Tuning a minibinder against a WKF domain-containing protein

The target is a WKF domain-containing protein from Delphacidae, possibly a single domain of it: MKKSKGRKKKSKNNPTNTREDNDDHIKYLEAWKTDKSNWKFEKVKQMRLLTGMFDPKKLPENVFPLFVEYMKNSTGNARKTAVEKATQIIDEMEKWTSLTEEEQEKVTKPDDEKYERARTIIQTLE

The starting design is a 66-residue minibinder: NPLFSRFSRDDARELIQAIRRLFYLERQGAPRRIINAVRREIRAILRKYGLKYSIFMVKLEKPLAQ

Predicted starting complex, target first:
Amino acid sequence: MKKSKGRKKKSKNNPTNTREDNDDHIKYLEAWKTDKSNWKFEKVKQMRLLTGMFDPKKLPENVFPLFVEYMKNSTGNARKTAVEKATQIIDEMEKWTSLTEEEQEKVTKPDDEKYERARTIIQTLE
Amino acid sequence: NPLFSRFSRDDARELIQAIRRLFYLERQGAPRRIINAVRREIRAILRKYGLKYSIFMVKLEKPLAQ
């Protein structure tokens, strides 16, 4: 019996030093939507989505609406976590907006793209 | 608007008026001190119902689905 565990090696250099060895979490979302007979819940992939939901490099803009749809069809702790993290971002933006003009010049404005994702999460998931 | 249905009649009226005043002042570029005073007024009403200002305002700005 011959078995050769594929040599998965890849020494592919990443010019930005950002390395994404796989997109399994994105494939997980896509299968949930389009290949349900082969889809099953996987907590690790869901946690990876939650950890990277505000980072376009980890969850691209064209995939973010699918993530929101997935979370809208979920209940329990994962949905609650998404809402809590979005709330933190919205609170940070509100604090920045409440600063004086002089203070705003000294403090970096929170990321607008993360804020827009947080708004979408709150408006859709509650 | 369902967002306002949980308030007493008087509180809902006061809240709506304060929010309209806030939006007007922001469009006019009013001094931050004046804007913050109106924000405190809104926050005080929301606090009576256990509501968070930042989240309430985000929900208020939710686009219509249509």

The site is mostly helical. One stretch of the target presents Thr87, Ile90, the acidic Asp91 and Glu94, and Ser98, then enters a loop at Leu99. Another supplies Arg119, Ile122 and Gln123, with Glu126 in the loop beyond. The binder meets this surface with its second and third helices and nearby loops.

All structures and outcomes here are computed, not measured: each complex is predicted and then scored at its interface. Each candidate carries binder mutations made on the best design so far, called the baseline, and is compared with it.

1. The first candidate changes Lys59 to Asn in helix 3, where the lysine lies against the target's Ile122 and Glu126. It is inferior by the score, and the baseline stays. The prediction cannot place this binder reliably, but asparagine may be too short to cover the isoleucine, and it offers the glutamate no positive charge.

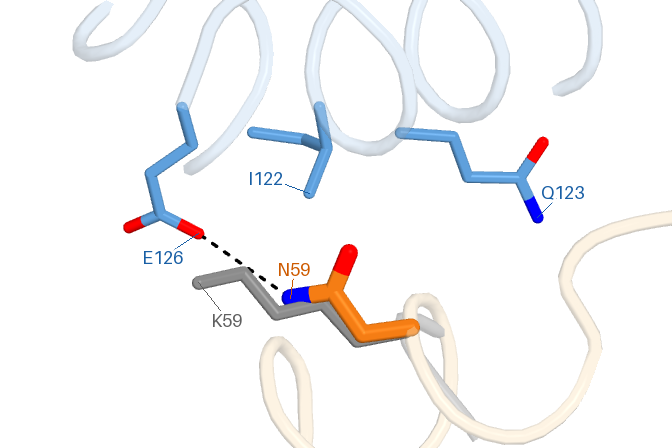
Lys59 to Asn beside target Ile122, Gln123 and Glu126, with the old side chain gray, the new one orange and target residues blue. In every panel, a dashed line is a polar contact in that particular model; the description keeps to bonds found in a majority of the models.

2. Val58 to Glu alters a helix 3 residue that nestles among target Ile90, Arg119, Ile122 and Gln123, its backbone hydrogen-bonded to Gln123. Predicted affinity decreases sharply. No dependable binding arrangement emerges, probably because a charged group is costly to bury between two isoleucines.

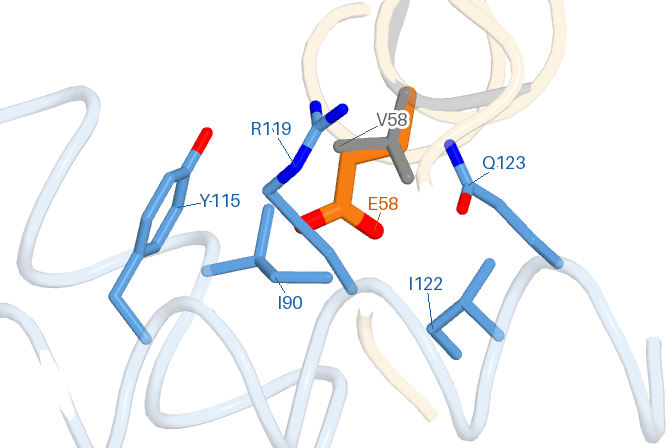
Val58 to Glu, overlaid on the baseline pose, among target Ile90, Tyr115, Arg119, Ile122 and Gln123.

3. In helix 2, Arg32 to Lys replaces a residue that hydrogen-bonds to the backbone of target Leu99. The candidate comes out ahead in the prediction and becomes the baseline. Lysine bonds to the backbone of target Thr97 instead. Its shorter reach may suit this helix end, though trading one bond for another does not clearly explain the gain.

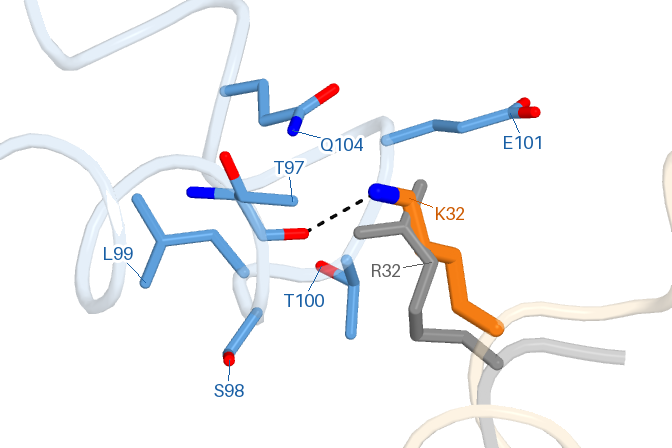
Arg32 to Lys near target Thr97, Ser98, Leu99 and Thr100.

4. Ser54 to Val changes a helix 3 residue that hydrogen-bonds to target Asp91 and rests against Glu94. The calculation disfavors it. Valine contacts target Ile90 and Glu94 but makes no hydrogen bond, and a bulkier, branched, nonpolar group may sit poorly between two acidic side chains.

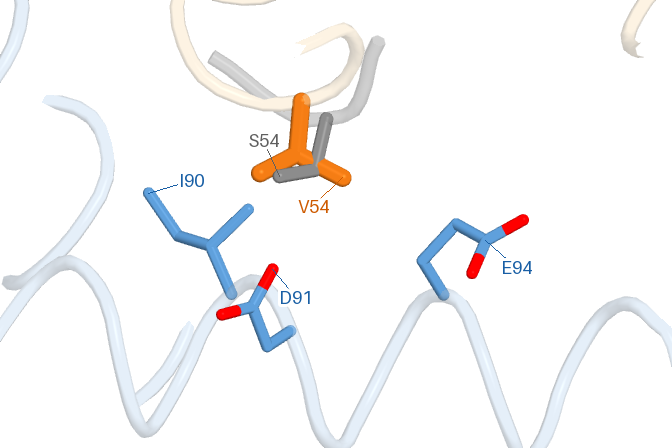
Ser54 to Val with target Ile90, Asp91 and Glu94.

5. Glu61 to Asp shortens the helix 3 residue that forms a salt bridge, a close pairing of opposite charges, with target Arg119. Predicted affinity is essentially unchanged, so the baseline keeps Glu61. Aspartate makes the same bridge, suggesting that charge matters more here than length.

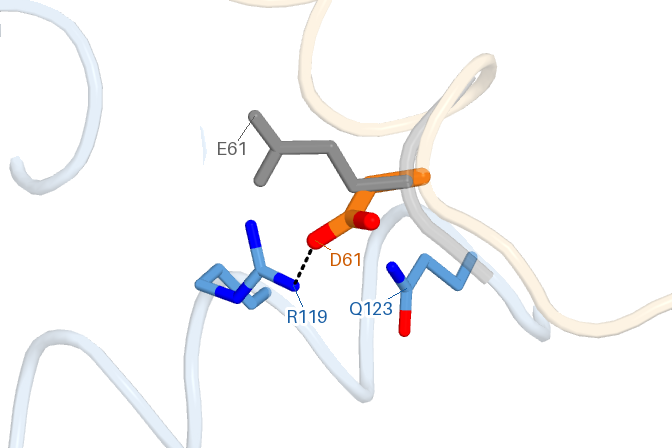
Glu61 to Asp beside target Arg119 and Gln123.

6. Ile55 to Leu reshapes a helix 3 side chain that presses against target Thr87, Ile90 and Ile122. The mutation is expected to reduce affinity greatly. Leucine keeps Thr87 and Ile122 but loses Ile90. The two side chains are the same size and differ in where they branch, so this hydrophobic patch appears to select for shape.

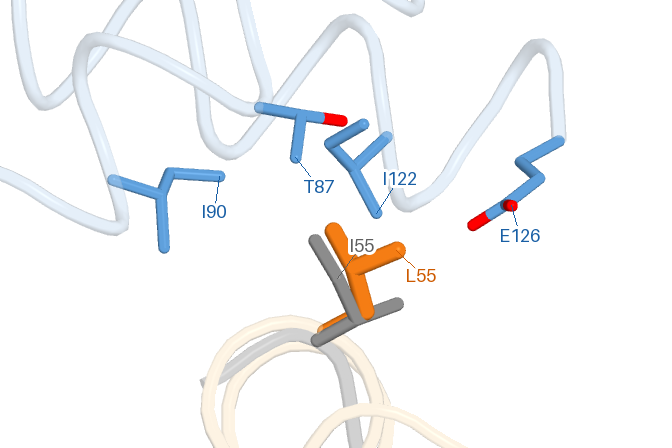
Ile55 to Leu among target Thr87, Ile90, Ile122 and Glu126.

7. This candidate combines Asn36 to Leu, Lys59 to Asn and Glu61 to Trp. Asn36, in helix 2, touches target Ser98 and hydrogen-bonds to its backbone, Lys59 lies on Ile122 and Glu126, and Glu61 pairs with Arg119. The result is far inferior by the score. Its placement is too uncertain to read contacts from, and although disturbing three attachment points is a plausible cause, their shares cannot be separated.

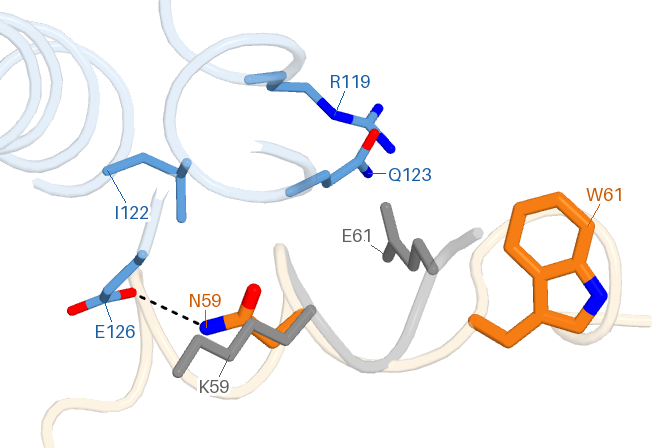
Lys59 to Asn and Glu61 to Trp near target Arg119, Ile122, Gln123 and Glu126.

8. Asn36 to Ser, Glu61 to Thr and Gln66 to Glu come together. Asn36 bonds to target Ser98 and Glu61 to Arg119, while the terminal Gln66 has no consistent partner. The candidate comes out behind in the prediction. Neither Ser36 nor Glu66 holds a contact, and Thr61 offers Arg119 a hydrogen bond in place of the salt bridge. The changes at 36 and 61 are the likelier causes.

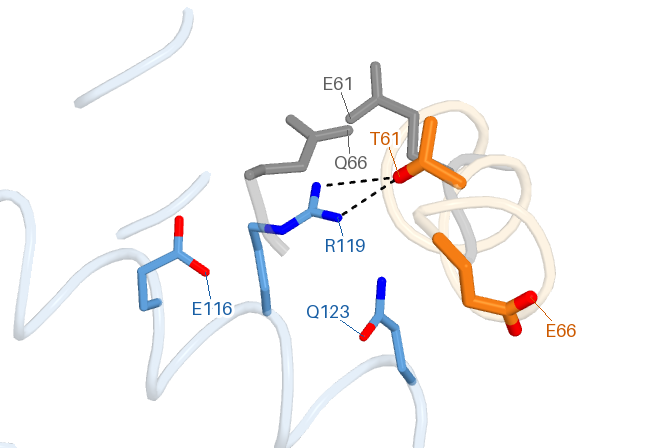
Glu61 to Thr and Gln66 to Glu with target Glu116, Arg119 and Gln123.

9. Glu61 to His changes only the partner of target Arg119. Predicted affinity decreases. Histidine merely grazes target Arg119 and Gln123. Set beside the aspartate result, this suggests that the position needs a negative charge.

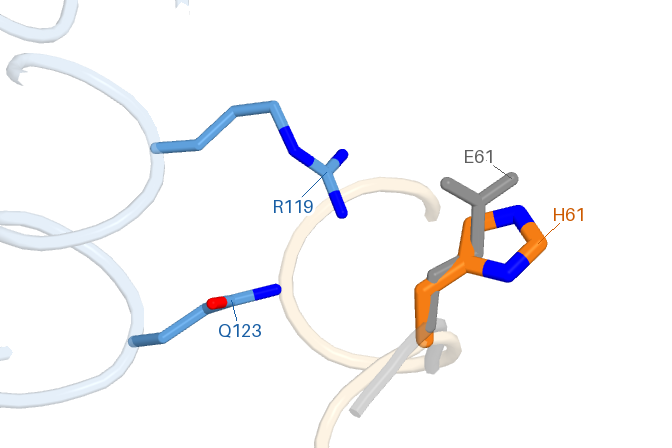
Glu61 to His beside target Arg119 and Gln123.

10. Asn36 to Val replaces the residue bonded to the backbone of target Ser98. The calculation strongly disfavors it. Valine makes no lasting contact with the target, probably because its short hydrocarbon side chain lacks both the reach and the hydrogen-bonding amide of asparagine.

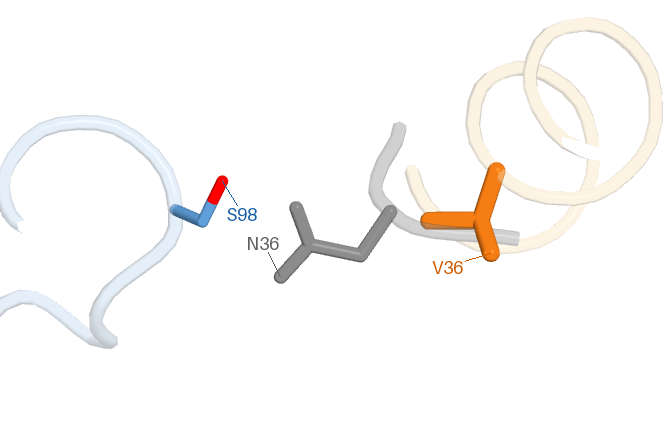
Asn36 to Val next to target Ser98.

11. Lys52 to Val falls in the loop before helix 3, where the lysine forms a salt bridge with target Asp91. The candidate is inferior by the score. Valine only brushes Asp91, and the missing charge pair is the likely cost.

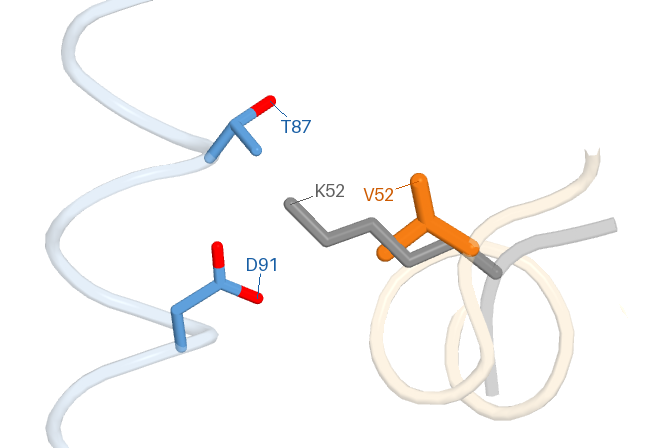
Lys52 to Val near target Thr87 and Asp91.

12. The next mutations are Asn36 to His, Arg43 to Glu and Ser54 to Asn. Asn36 bonds to target Ser98, Arg43 in helix 2 forms a salt bridge with Glu94, and Ser54 contacts Asp91 and Glu94. Predicted affinity decreases steeply, and the binder finds no trustworthy position. Glu43 may repel target Glu94, but the other two mutations could also contribute.

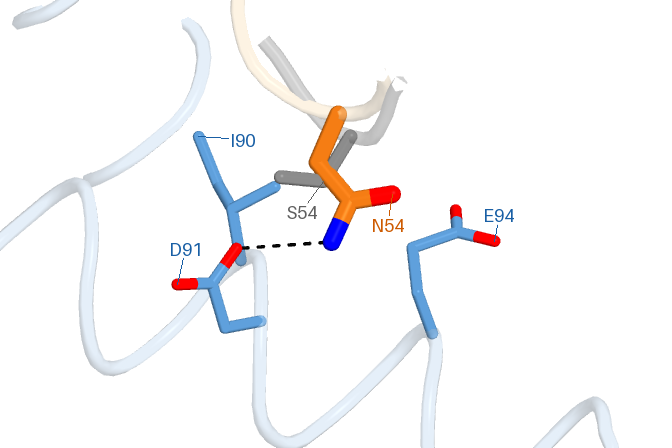
Ser54 to Asn with target Ile90, Asp91 and Glu94.

13. Lys52 to Glu exchanges the loop residue paired with target Asp91. It is expected to reduce affinity. Glutamate settles on no target partner, as might be expected of one acid near another. Together with the valine result, this points to a preference for positive charge here.

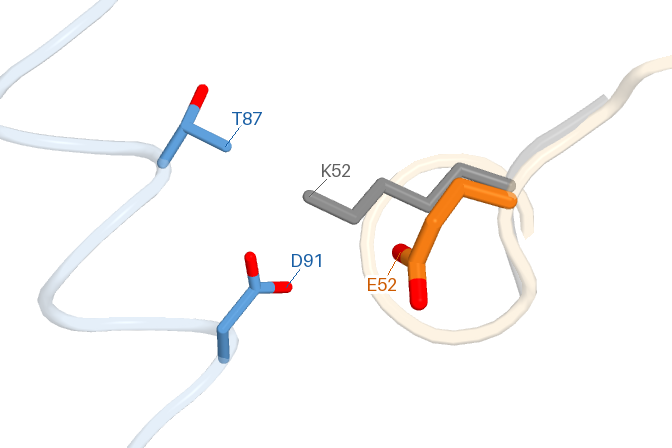
Lys52 to Glu near target Thr87 and Asp91.

14. Pro63 to Leu lies in the binder's tail, where proline makes glancing contact with target Gln123. The prediction puts the candidate about level with the baseline, which keeps Pro63. Leucine has no persistent contact, so the position seems peripheral.

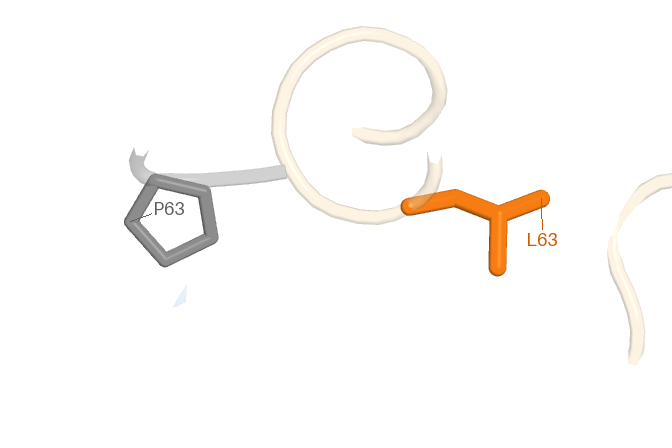
Pro63 to Leu, with the baseline binder overlaid on the new pose and no target residue near enough to draw.

15. Arg39 to Ser changes a helix 2 residue that lightly touches target Thr97 and Ser98. The candidate is disfavored by the calculation. Serine does not engage the target, but so small a loss of contact hardly explains the outcome. Longer-range attraction between arginine and the acidic surface may play a part.

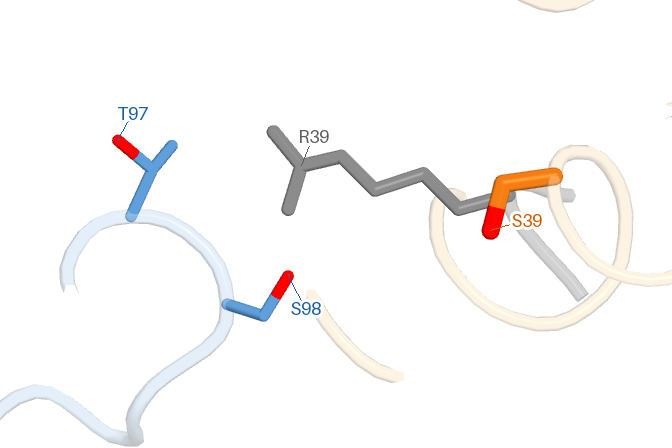
Arg39 to Ser beside target Thr97 and Ser98.

16. Asn36 to Glu, Lys52 to Gln and Val58 to Ile alter the partners of target Ser98, Asp91 and the patch around Ile90 and Ile122, respectively. The candidate comes out far behind in the prediction. Glu36 and Gln52 only skim the target, and Ile58 keeps valine's contacts except Arg119. The binder's Ser54 also shifts its hydrogen bond from Asp91 to Glu94 and stops packing there. Earlier single mutations make 36 and 52 plausible causes, leaving the effect of Ile58 unknown.

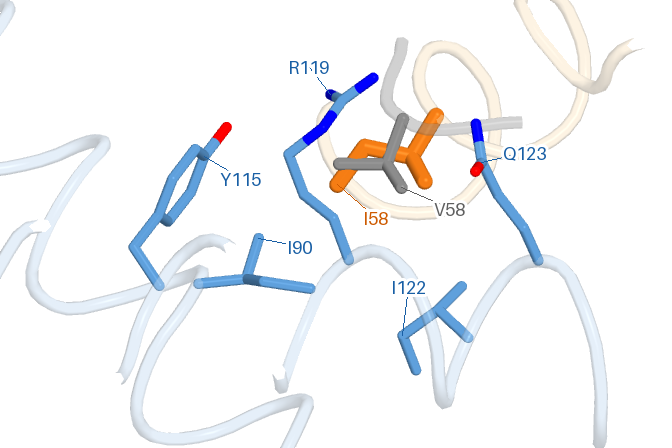
Val58 to Ile among target Ile90, Tyr115, Arg119, Ile122 and Gln123.

17. Arg43 to Lys, Lys52 to Arg and Ser54 to Gly all face the target's acidic pair: Arg43 bridges to Glu94, Lys52 bridges to Asp91, and Ser54 touches both. The candidate is superior by the score, and all three mutations enter the baseline. Both bridges persist, Lys43 adds a hydrogen bond to target Ser98, and the binder's Lys32 now rests on Thr100. Gly54 scarcely meets Ile90 and Glu94. Keeping both charges while freeing space may improve the fit, though no single mutation can be credited.

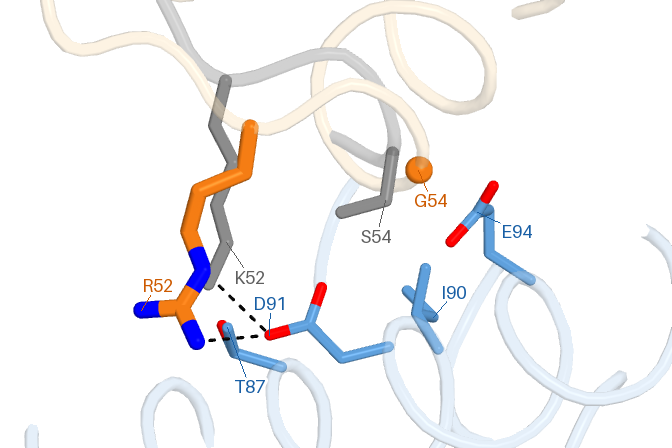
Ser54 to Gly and Lys52 to Arg with target Thr87, Ile90, Asp91 and Glu94.

18. This candidate carries Lys43 to Arg, Val58 to Lys and Lys59 to Leu. Lys43 bonds to target Glu94 and Ser98, Val58 sits against Ile90 and Ile122, and Lys59 covers Ile122 and now forms a salt bridge with Glu126. It is heavily disfavored by the calculation, which yields no reliable complex. A charge at 58 is a reasonable suspect, given the glutamate result, but the other mutations also replace bonded residues.

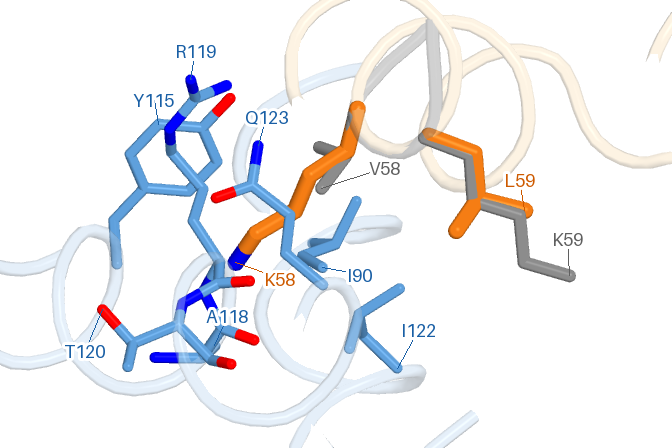
Val58 to Lys and Lys59 to Leu, overlaid on the baseline pose, near target Ile90, Arg119, Ile122 and Gln123.

19. Tyr53 to Phe removes the hydroxyl from a helix 3 ring that lies against target Glu94. Predicted affinity increases, and the mutation is kept. The ring holds its contact, while the binder's Arg39 gains a salt bridge to Glu94 and Lys43 packs against the same residue. Removing the hydroxyl may give these basic side chains better access to the acid.

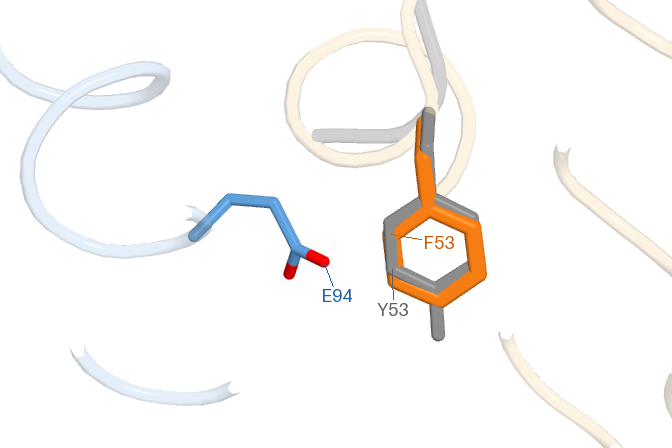
Tyr53 to Phe against target Glu94.

This last candidate is the best overall and comes out far ahead of the start in the prediction, with a confidently modelled interface. It carries Arg32 to Lys, Arg43 to Lys, Lys52 to Arg, Tyr53 to Phe and Ser54 to Gly.

Final design: NPLFSRFSRDDARELIQAIRRLFYLERQGAPKRIINAVRREIKAILRKYGLRFGIFMVKLEKPLAQ

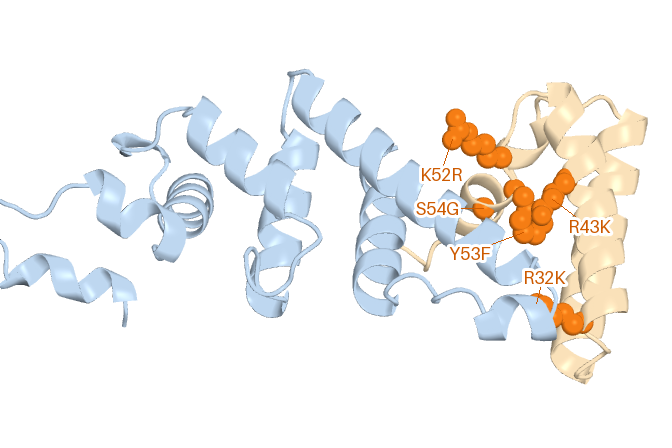
The final complex, with the target pale blue, the binder pale orange and side chains that differ from the start as orange spheres.

The predictions favor a binder that covers the target's Ile90 and Ile122 with closely fitting hydrophobic side chains, isoleucine at 55 and valine at 58. Around them, they favor complementary charges: Arg52 for target Asp91, Arg39 and Lys43 for Glu94, Lys59 for Glu126, and either acidic residue at 61 for Arg119. Phenylalanine is preferred to tyrosine at 53. A small residue appears to suit 54, although glycine is seen only alongside other mutations.

Hydrogen bonds to the target's backbone complete the modelled interface. The binder's Asn36 reaches Ser98, Lys32 reaches Thr97 and Leu99, and Lys62, which is never varied, reaches Gln123.

The predictions argue most strongly against putting a charge at 58, changing the branching at 55 and giving up asparagine at 36. They also disfavor removing the charges at 39, 52, 59 or 61, reversing the one at 52, and placing valine at 54.